Client: Which surface of the target does this nanobody cover?

Consultant: A mostly helical face of a DUF1311 domain-containing protein from Ignavibacteria, along with an adjoining loop. Hydrophobic patches lie there among charged and polar side chains.

Client: The target sequence is: MKLLITGMLFILLTNIAFGQENETEKHPIDIKVEECIANESNQTTIGMINCIQTAMEEWDAELNKYYKRLMNTLNTDEQEKLRDAQRQWLVFRDKEFEFIGMRYGKMEGTMFNIIEADSRSNIVRQRALELKSYYDILIFE

The starting nanobody is: QVQLVESGGALVQPGGSLRLSCAASGFTSRILVMRWYRQAPGKEREWVAGMNAFDGVASYEDSVKGRFTISRDDARNTVYLQMNSLKPEDTAVYYCNVDADGSYWGQGTQVTVSS

The two are predicted to dock like this:
Amino acid sequence: MKLLITGMLFILLTNIAFGQENETEKHPIDIKVEECIANESNQTTIGMINCIQTAMEEWDAELNKYYKRLMNTLNTDEQEKLRDAQRQWLVFRDKEFEFIGMRYGKMEGTMFNIIEADSRSNIVRQRALELKSYYDILIFE
Amino acid sequence: QVQLVESGGALVQPGGSLRLSCAASGFTSRILVMRWYRQAPGKEREWVAGMNAFDGVASYEDSVKGRFTISRDDARNTVYLQMNSLKPEDTAVYYCNVDADGSYWGQGTQVTVSS
């Protein structure tokens, strides 16, 4: 009994640890944007920004997918807390976009348009991955 | 080929309003960012406002926030700067700047706020 419980717990902990900390499996969206930017025809400011903007739109869709999955699984009290947190995150995102636009809008050089696009995309990506992590842990058992 | 033409600059009294226009033509690539700059006599050019072309999120220099609004009309390929509650320190030549396949500038339009 103790040996079987210890073995099952070790397997669960190992899987959780690898799933939470391990980035050896890149997200399909990350692979897609890397391949898009690596394409020779996209080696321009506009080409790179188009790749990044597409990735940001896909991260937004990914975010909404996991938000919906969480809301379909969480209990009522948890749903209310996540809904409130997500509303505040939308306010945060918009204010960060304003700050990023101000920070890089003052800079001359079209390279800062790439940096701005990447910074904006990363804000959405981070939230999408956070919601995915909440969901993956929730359904682990 | 690419042209940016500002208009709407004028002499106004303090507290007045103006709307600047920047007509864009000749672009063959996607516009990424639209901006307004200004330059007062003897000063360096300063950023006033900018807008991301993908979602229209705007940002403003602190001294104009709440008084100035950047906007656009995609059907007319025109960028606007609505300036309200004008102050003498807003006196400057105002420049439209657009980033696309390169960075493009208009000729400027003079705004004078006389107390």

How do they meet?

Consultant: Every structure and binding effect here is computed, with none measured. Numbering runs sequentially along each chain, without an antibody scheme. The binder's CDR1 lies against target I46, I49 and N50, its CDR2 reaches Q53, F97 and R120, and its CDR3 meets N113. The framework touches the target's loop at K106 and E108. Each mutant is compared with the parent, the best design so far.

Client: After the binder swaps D55W and G102N, does binding go down?

Consultant: In CDR2, D55 forms a salt bridge with target R120, while G102 in CDR3 grazes target T110. Yes, predicted binding goes down sharply. No reliable bound arrangement emerges. Tryptophan cannot keep the salt bridge, a plausible cost, though G102N may contribute.

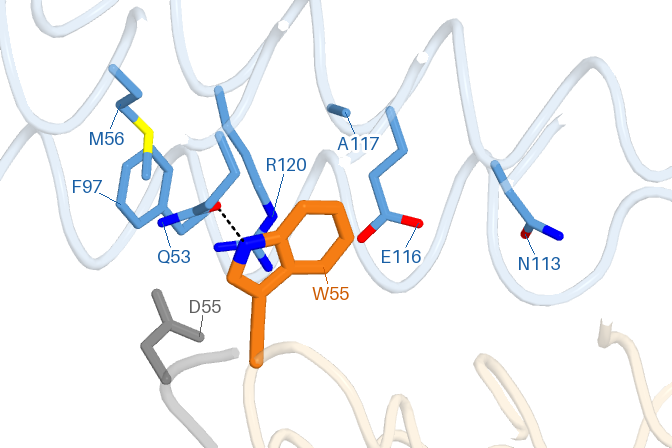
Binder swap D55W near target F97, E116 and R120, with the old side chain gray, the new one orange and target residues blue. Only one of the repeated predictions is pictured each time, with dashes for its possible hydrogen bonds; the discussion ignores those that don't recur across predictions.

Client: In which direction do V57Y and D99H push binding?

Consultant: V57 in CDR2 rests against target F97, and D99 in CDR3 hydrogen-bonds to target N113. The prediction moves steeply downward, leaving the new contacts uncertain. Tyrosine may crowd a space suited to valine, and histidine may not reproduce the carboxylate's hydrogen bond.

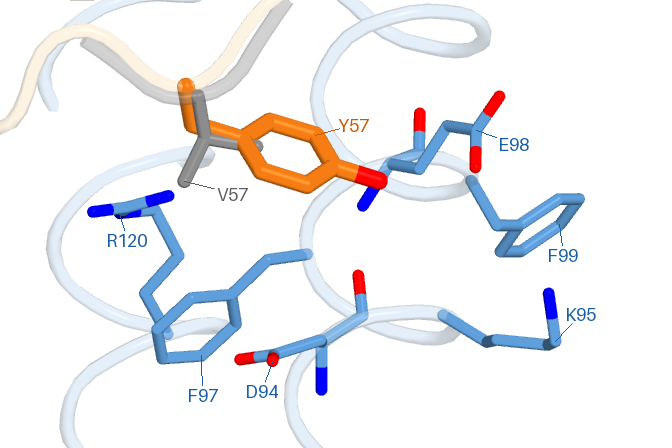
V57Y laid onto the parent's pose, near target F97, E98 and R120.

Client: How would L32G and F54W change engagement with the target?

Consultant: L32 in CDR1 nestles against target I46 and I49, and F54 in CDR2 against I49 and Q53. Modelled engagement weakens greatly, with no dependable placement of the binder. Glycine removes a hydrophobic side chain and may loosen the loop, while tryptophan may be too large.

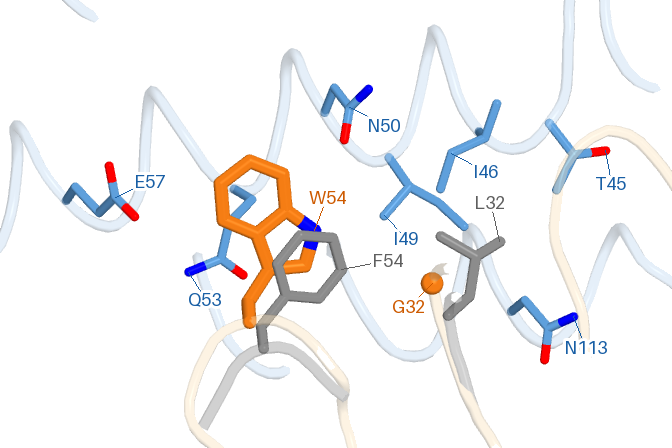
F54W and L32G beside target I46, I49 and Q53.

Client: Do D101Q and S103N make the binder less effective?

Consultant: Both are in CDR3, where D101 skims target I46 and S103 skims T110. Yes, it is predicted to bind far less effectively. Its position becomes uncertain, and those faint original contacts do not explain the drop.

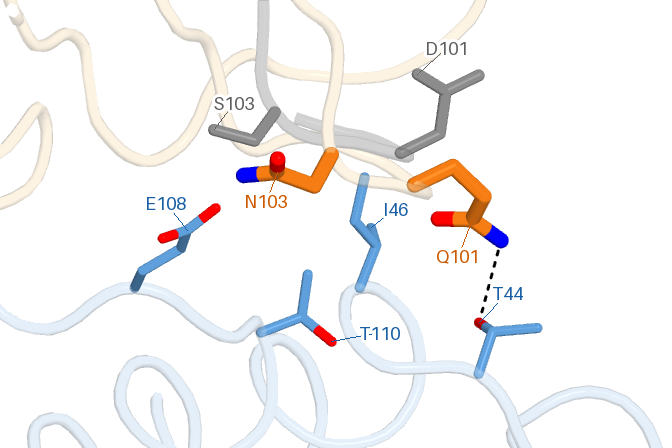
D101Q and S103N with target T44, I46, E108 and T110.

Client: Is S29F with F54T a favourable change?

Consultant: S29 in CDR1 just reaches target I46, and the F54 ring lies on target I49 and Q53. No, the computed effect is highly unfavourable. The new contacts are unresolved, but a small, polar threonine probably cannot cover what the ring covers.

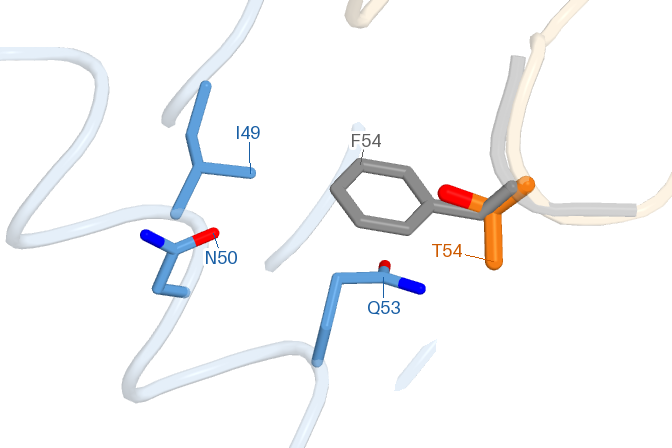
F54T next to target I49, N50 and Q53.

Client: Is the mutant with R30L and F54Y a gain or a loss?

Consultant: R30 in CDR1 hydrogen-bonds to target N50, and F54 again starts against target I49 and Q53. Seemingly a large loss in predicted binding, with no trustworthy complex. Leucine's side chain cannot donate that bond, and tyrosine's hydroxyl may be awkward to bury. Either could be responsible.

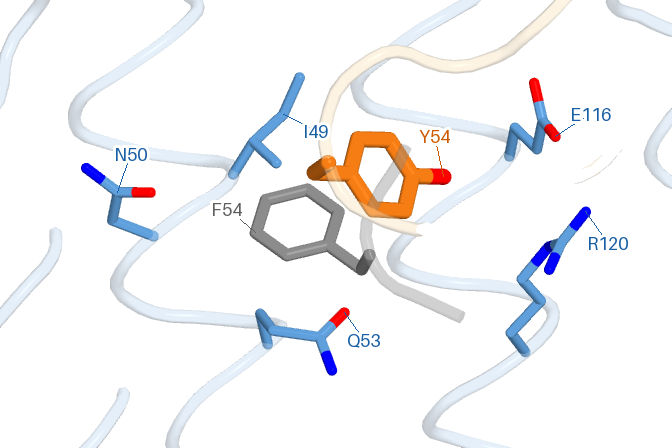
F54Y among target I49, Q53, E116 and R120.

Client: Does binding fall after V33F and A58K?

Consultant: V33 in CDR1 lightly touches target N113, as A58 in CDR2 does target E98. Yes, it is expected to fall. The bound geometry is unclear, though a bulky nonpolar ring may suit the polar surroundings of N113 poorly.

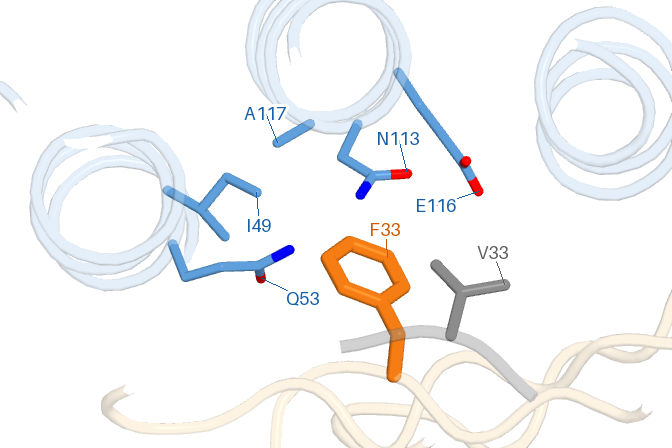
V33F near target N113, E116 and A117.

Client: Which way do V33K and A100I move binding?

Consultant: V33 has only that light touch on target N113, and A100 in CDR3 brushes target I46. Predicted binding moves upward, and this mutant becomes the parent. K33 lies against target G105, hydrogen-bonds to N113 and forms a salt bridge with E116, whereas I100 merely grazes T45 and I46. Lysine's reach and charge are the likelier explanation, although the swaps come together.

Elsewhere, binder R30 adds a hydrogen bond to target Q53, and F54 gains contact with A117 and R120. Binder W47 parts from target M102, V57 from F97, and S59 from the E98 backbone.

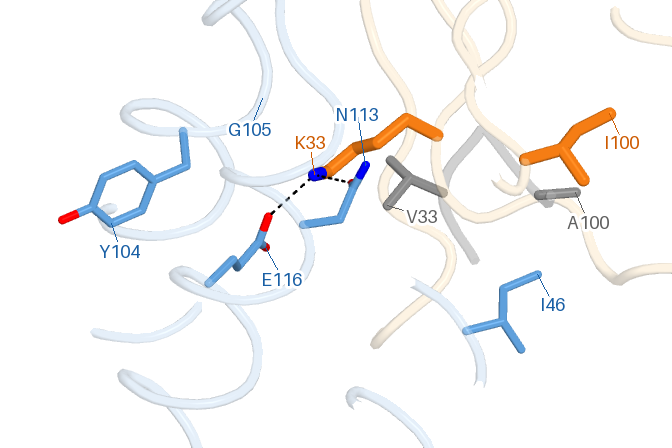
V33K and A100I with target I46, G105, N113 and E116.

Client: What do D99E and D101N do to engagement?

Consultant: In this parent, D99 hydrogen-bonds to target N113, while D101 sits against target I46 and bonds to the backbone of T45 and I46. They weaken modelled engagement severely, and no convincing arrangement remains. Both swaps look conservative, so these bonds may depend on aspartate's exact length or charge.

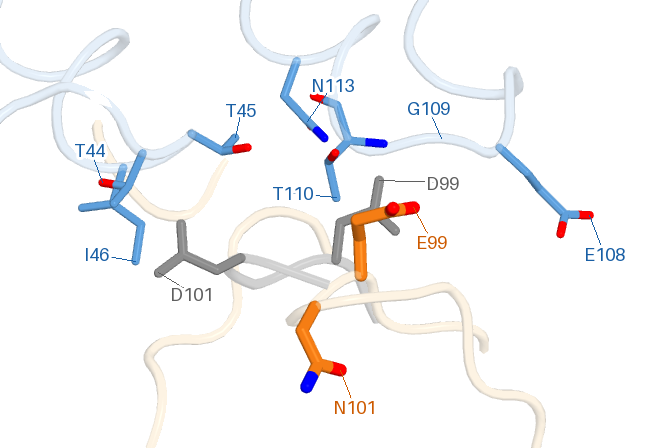
D99E and D101N near target T45, I46, T110 and N113.

Client: Do R30V and G102Y leave it less effective at binding?

Consultant: R30 hydrogen-bonds to target N50 and Q53, and G102 sits at the edge of target T110. Yes, less effective in the prediction. V30 only brushes target I46, and Y102 still scarcely meets T110. The lost hydrogen bonds probably go uncompensated.

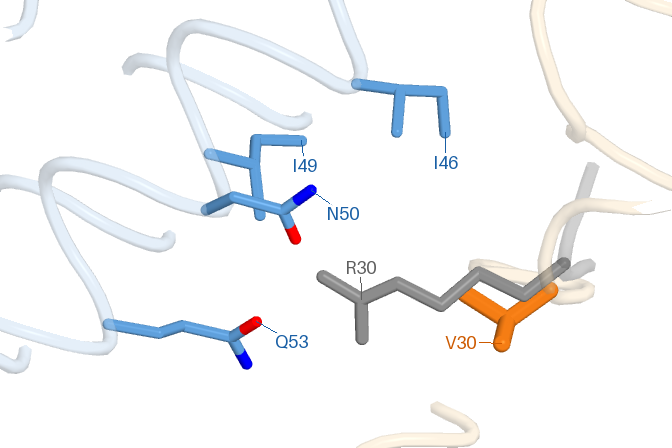
R30V beside target I46, N50 and Q53.

Client: Would F54V with S103F be favourable?

Consultant: F54 is now surrounded by target I49, Q53, E116, A117 and R120, while S103 hardly meets T110. No, the pair is computed to be strongly unfavourable. The binder cannot be placed reliably, and valine is presumably too small to fill the ring's space.

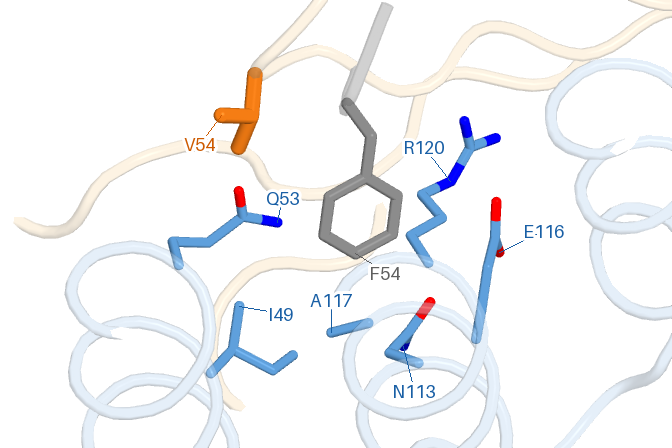
F54V among target I49, Q53, A117 and R120.

Client: Do S29T and N52R amount to a gain or a loss?

Consultant: S29 grazes target I46, and N52 in CDR2 hydrogen-bonds to target E116. A heavy predicted loss, with no settled geometry. Arginine might seem a partner for E116, but it is long and may be repelled by nearby target R120.

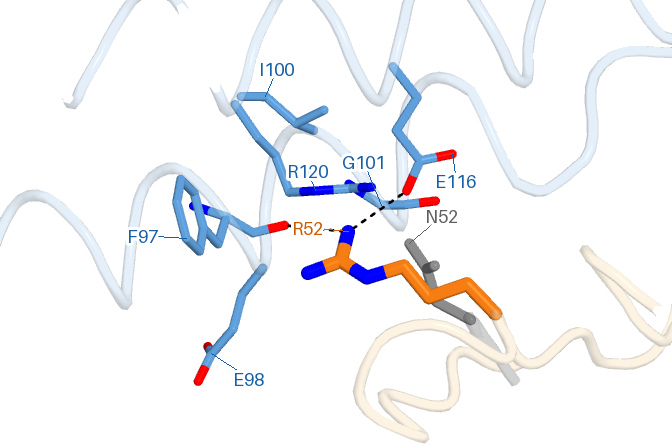
N52R near target F97, E116 and R120.

Client: With S29V and R30S, does binding drop?

Consultant: S29 is marginally in contact with target I46, and R30 bonds to N50 and Q53. Yes, expected binding drops a long way. The new contacts cannot be trusted, but serine is probably too short to replace arginine's bonds.

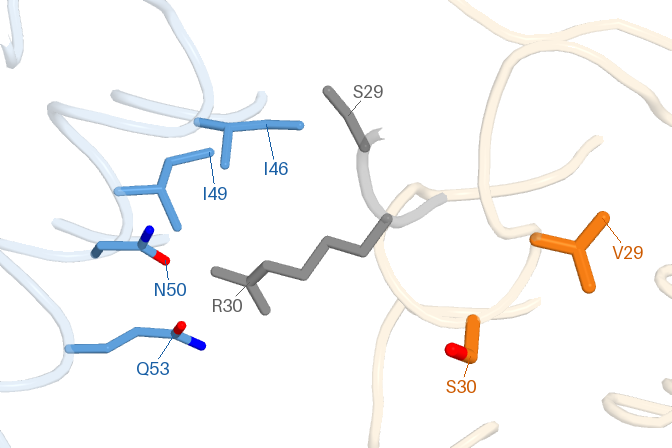
R30S and S29V laid onto the parent's pose, by target I46, N50 and Q53.

Client: Where do I100A and G102D push binding?

Consultant: I100 skims target T45 and I46, and G102 skims T110. Upward, by the prediction, making this the parent, with K33 kept and alanine restored at 100. A100 lightly meets target T45, I46 and T110, and D102 stays at the fringe of T110. These contacts do not explain the gain.

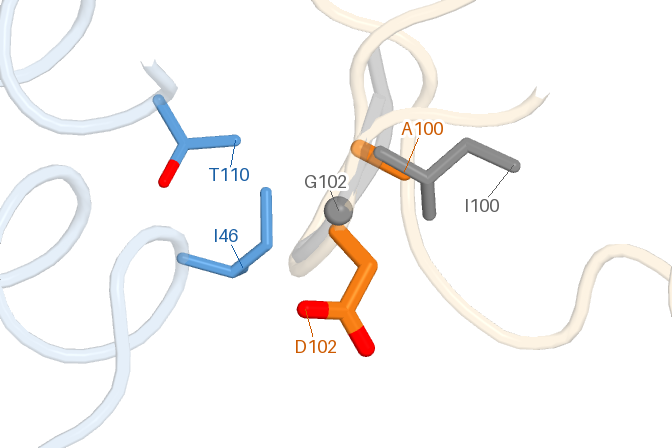
I100A and G102D with target I46 and T110.

Client: How do S29E and N52D alter engagement?

Consultant: S29 still just reaches target I46, and N52 hydrogen-bonds to E116. They strengthen modelled engagement, and both are kept. E29 lies more fully against target I46. D52 forms a salt bridge with target R120, though it sits close to the like-charged E116. Binder F54 trades target I49, E116 and A117 for M56 and F97. The bridge and added packing may outweigh the repulsion, but neither swap can take sole credit.

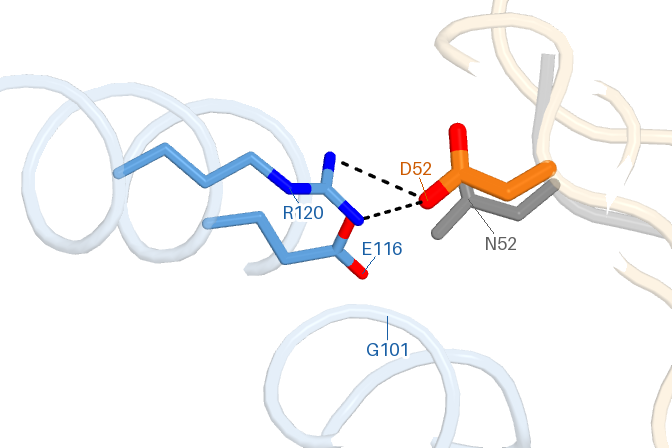
N52D beside target G101, E116 and R120.

Client: Which design is best overall?

Consultant: That mutant, which carries S29E, V33K, N52D and G102D relative to the start. It is predicted to bind far better than the starting design, with moderate confidence in the interface.

Its sequence is: QVQLVESGGALVQPGGSLRLSCAASGFTERILKMRWYRQAPGKEREWVAGMDAFDGVASYEDSVKGRFTISRDDARNTVYLQMNSLKPEDTAVYYCNVDADDSYWGQGTQVTVSS

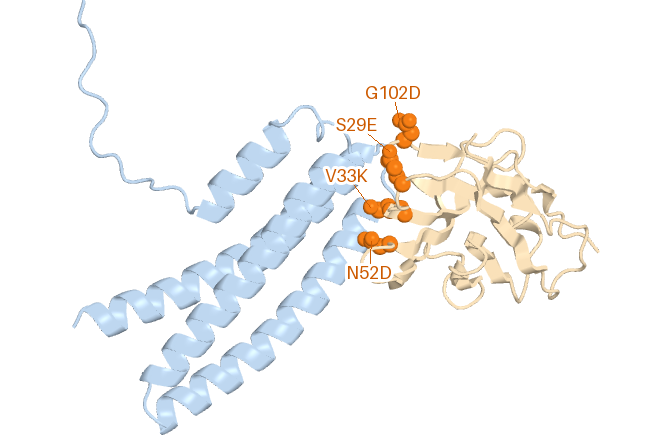
The whole final complex, with the target pale blue, the binder pale orange and side chains that differ from the start as orange spheres.

Client: What does this target want from a binder?

Consultant: The predictions favor matched charges around hydrophobic contacts. Lysine at binder position 33 pairs with target E116, aspartate at 52 with R120, and framework arginine at 45 with E108. Leucine at 32 covers target I46 and I49, while phenylalanine at 54 fits against M56, F97 and R120.

They also favor a long hydrogen-bond donor at binder 30 for target N50 and Q53, and short aspartates at 99 and 101 for N113 and the backbone of T45 and I46. Binder R35, Y37 and W47 hold the stretch from target G105 to M107. Acidic residues at binder 29 and 102 accompany gains, though their separate contributions are unknown.

The predictions argue against replacing binder F54, shortening R30, or disturbing D55, D99 and D101, and against phenylalanine at 33 or arginine at 52. Each of those warnings rests on paired swaps, so the firmest concern F54 and R30, where different replacements repeatedly accompany weaker predicted binding.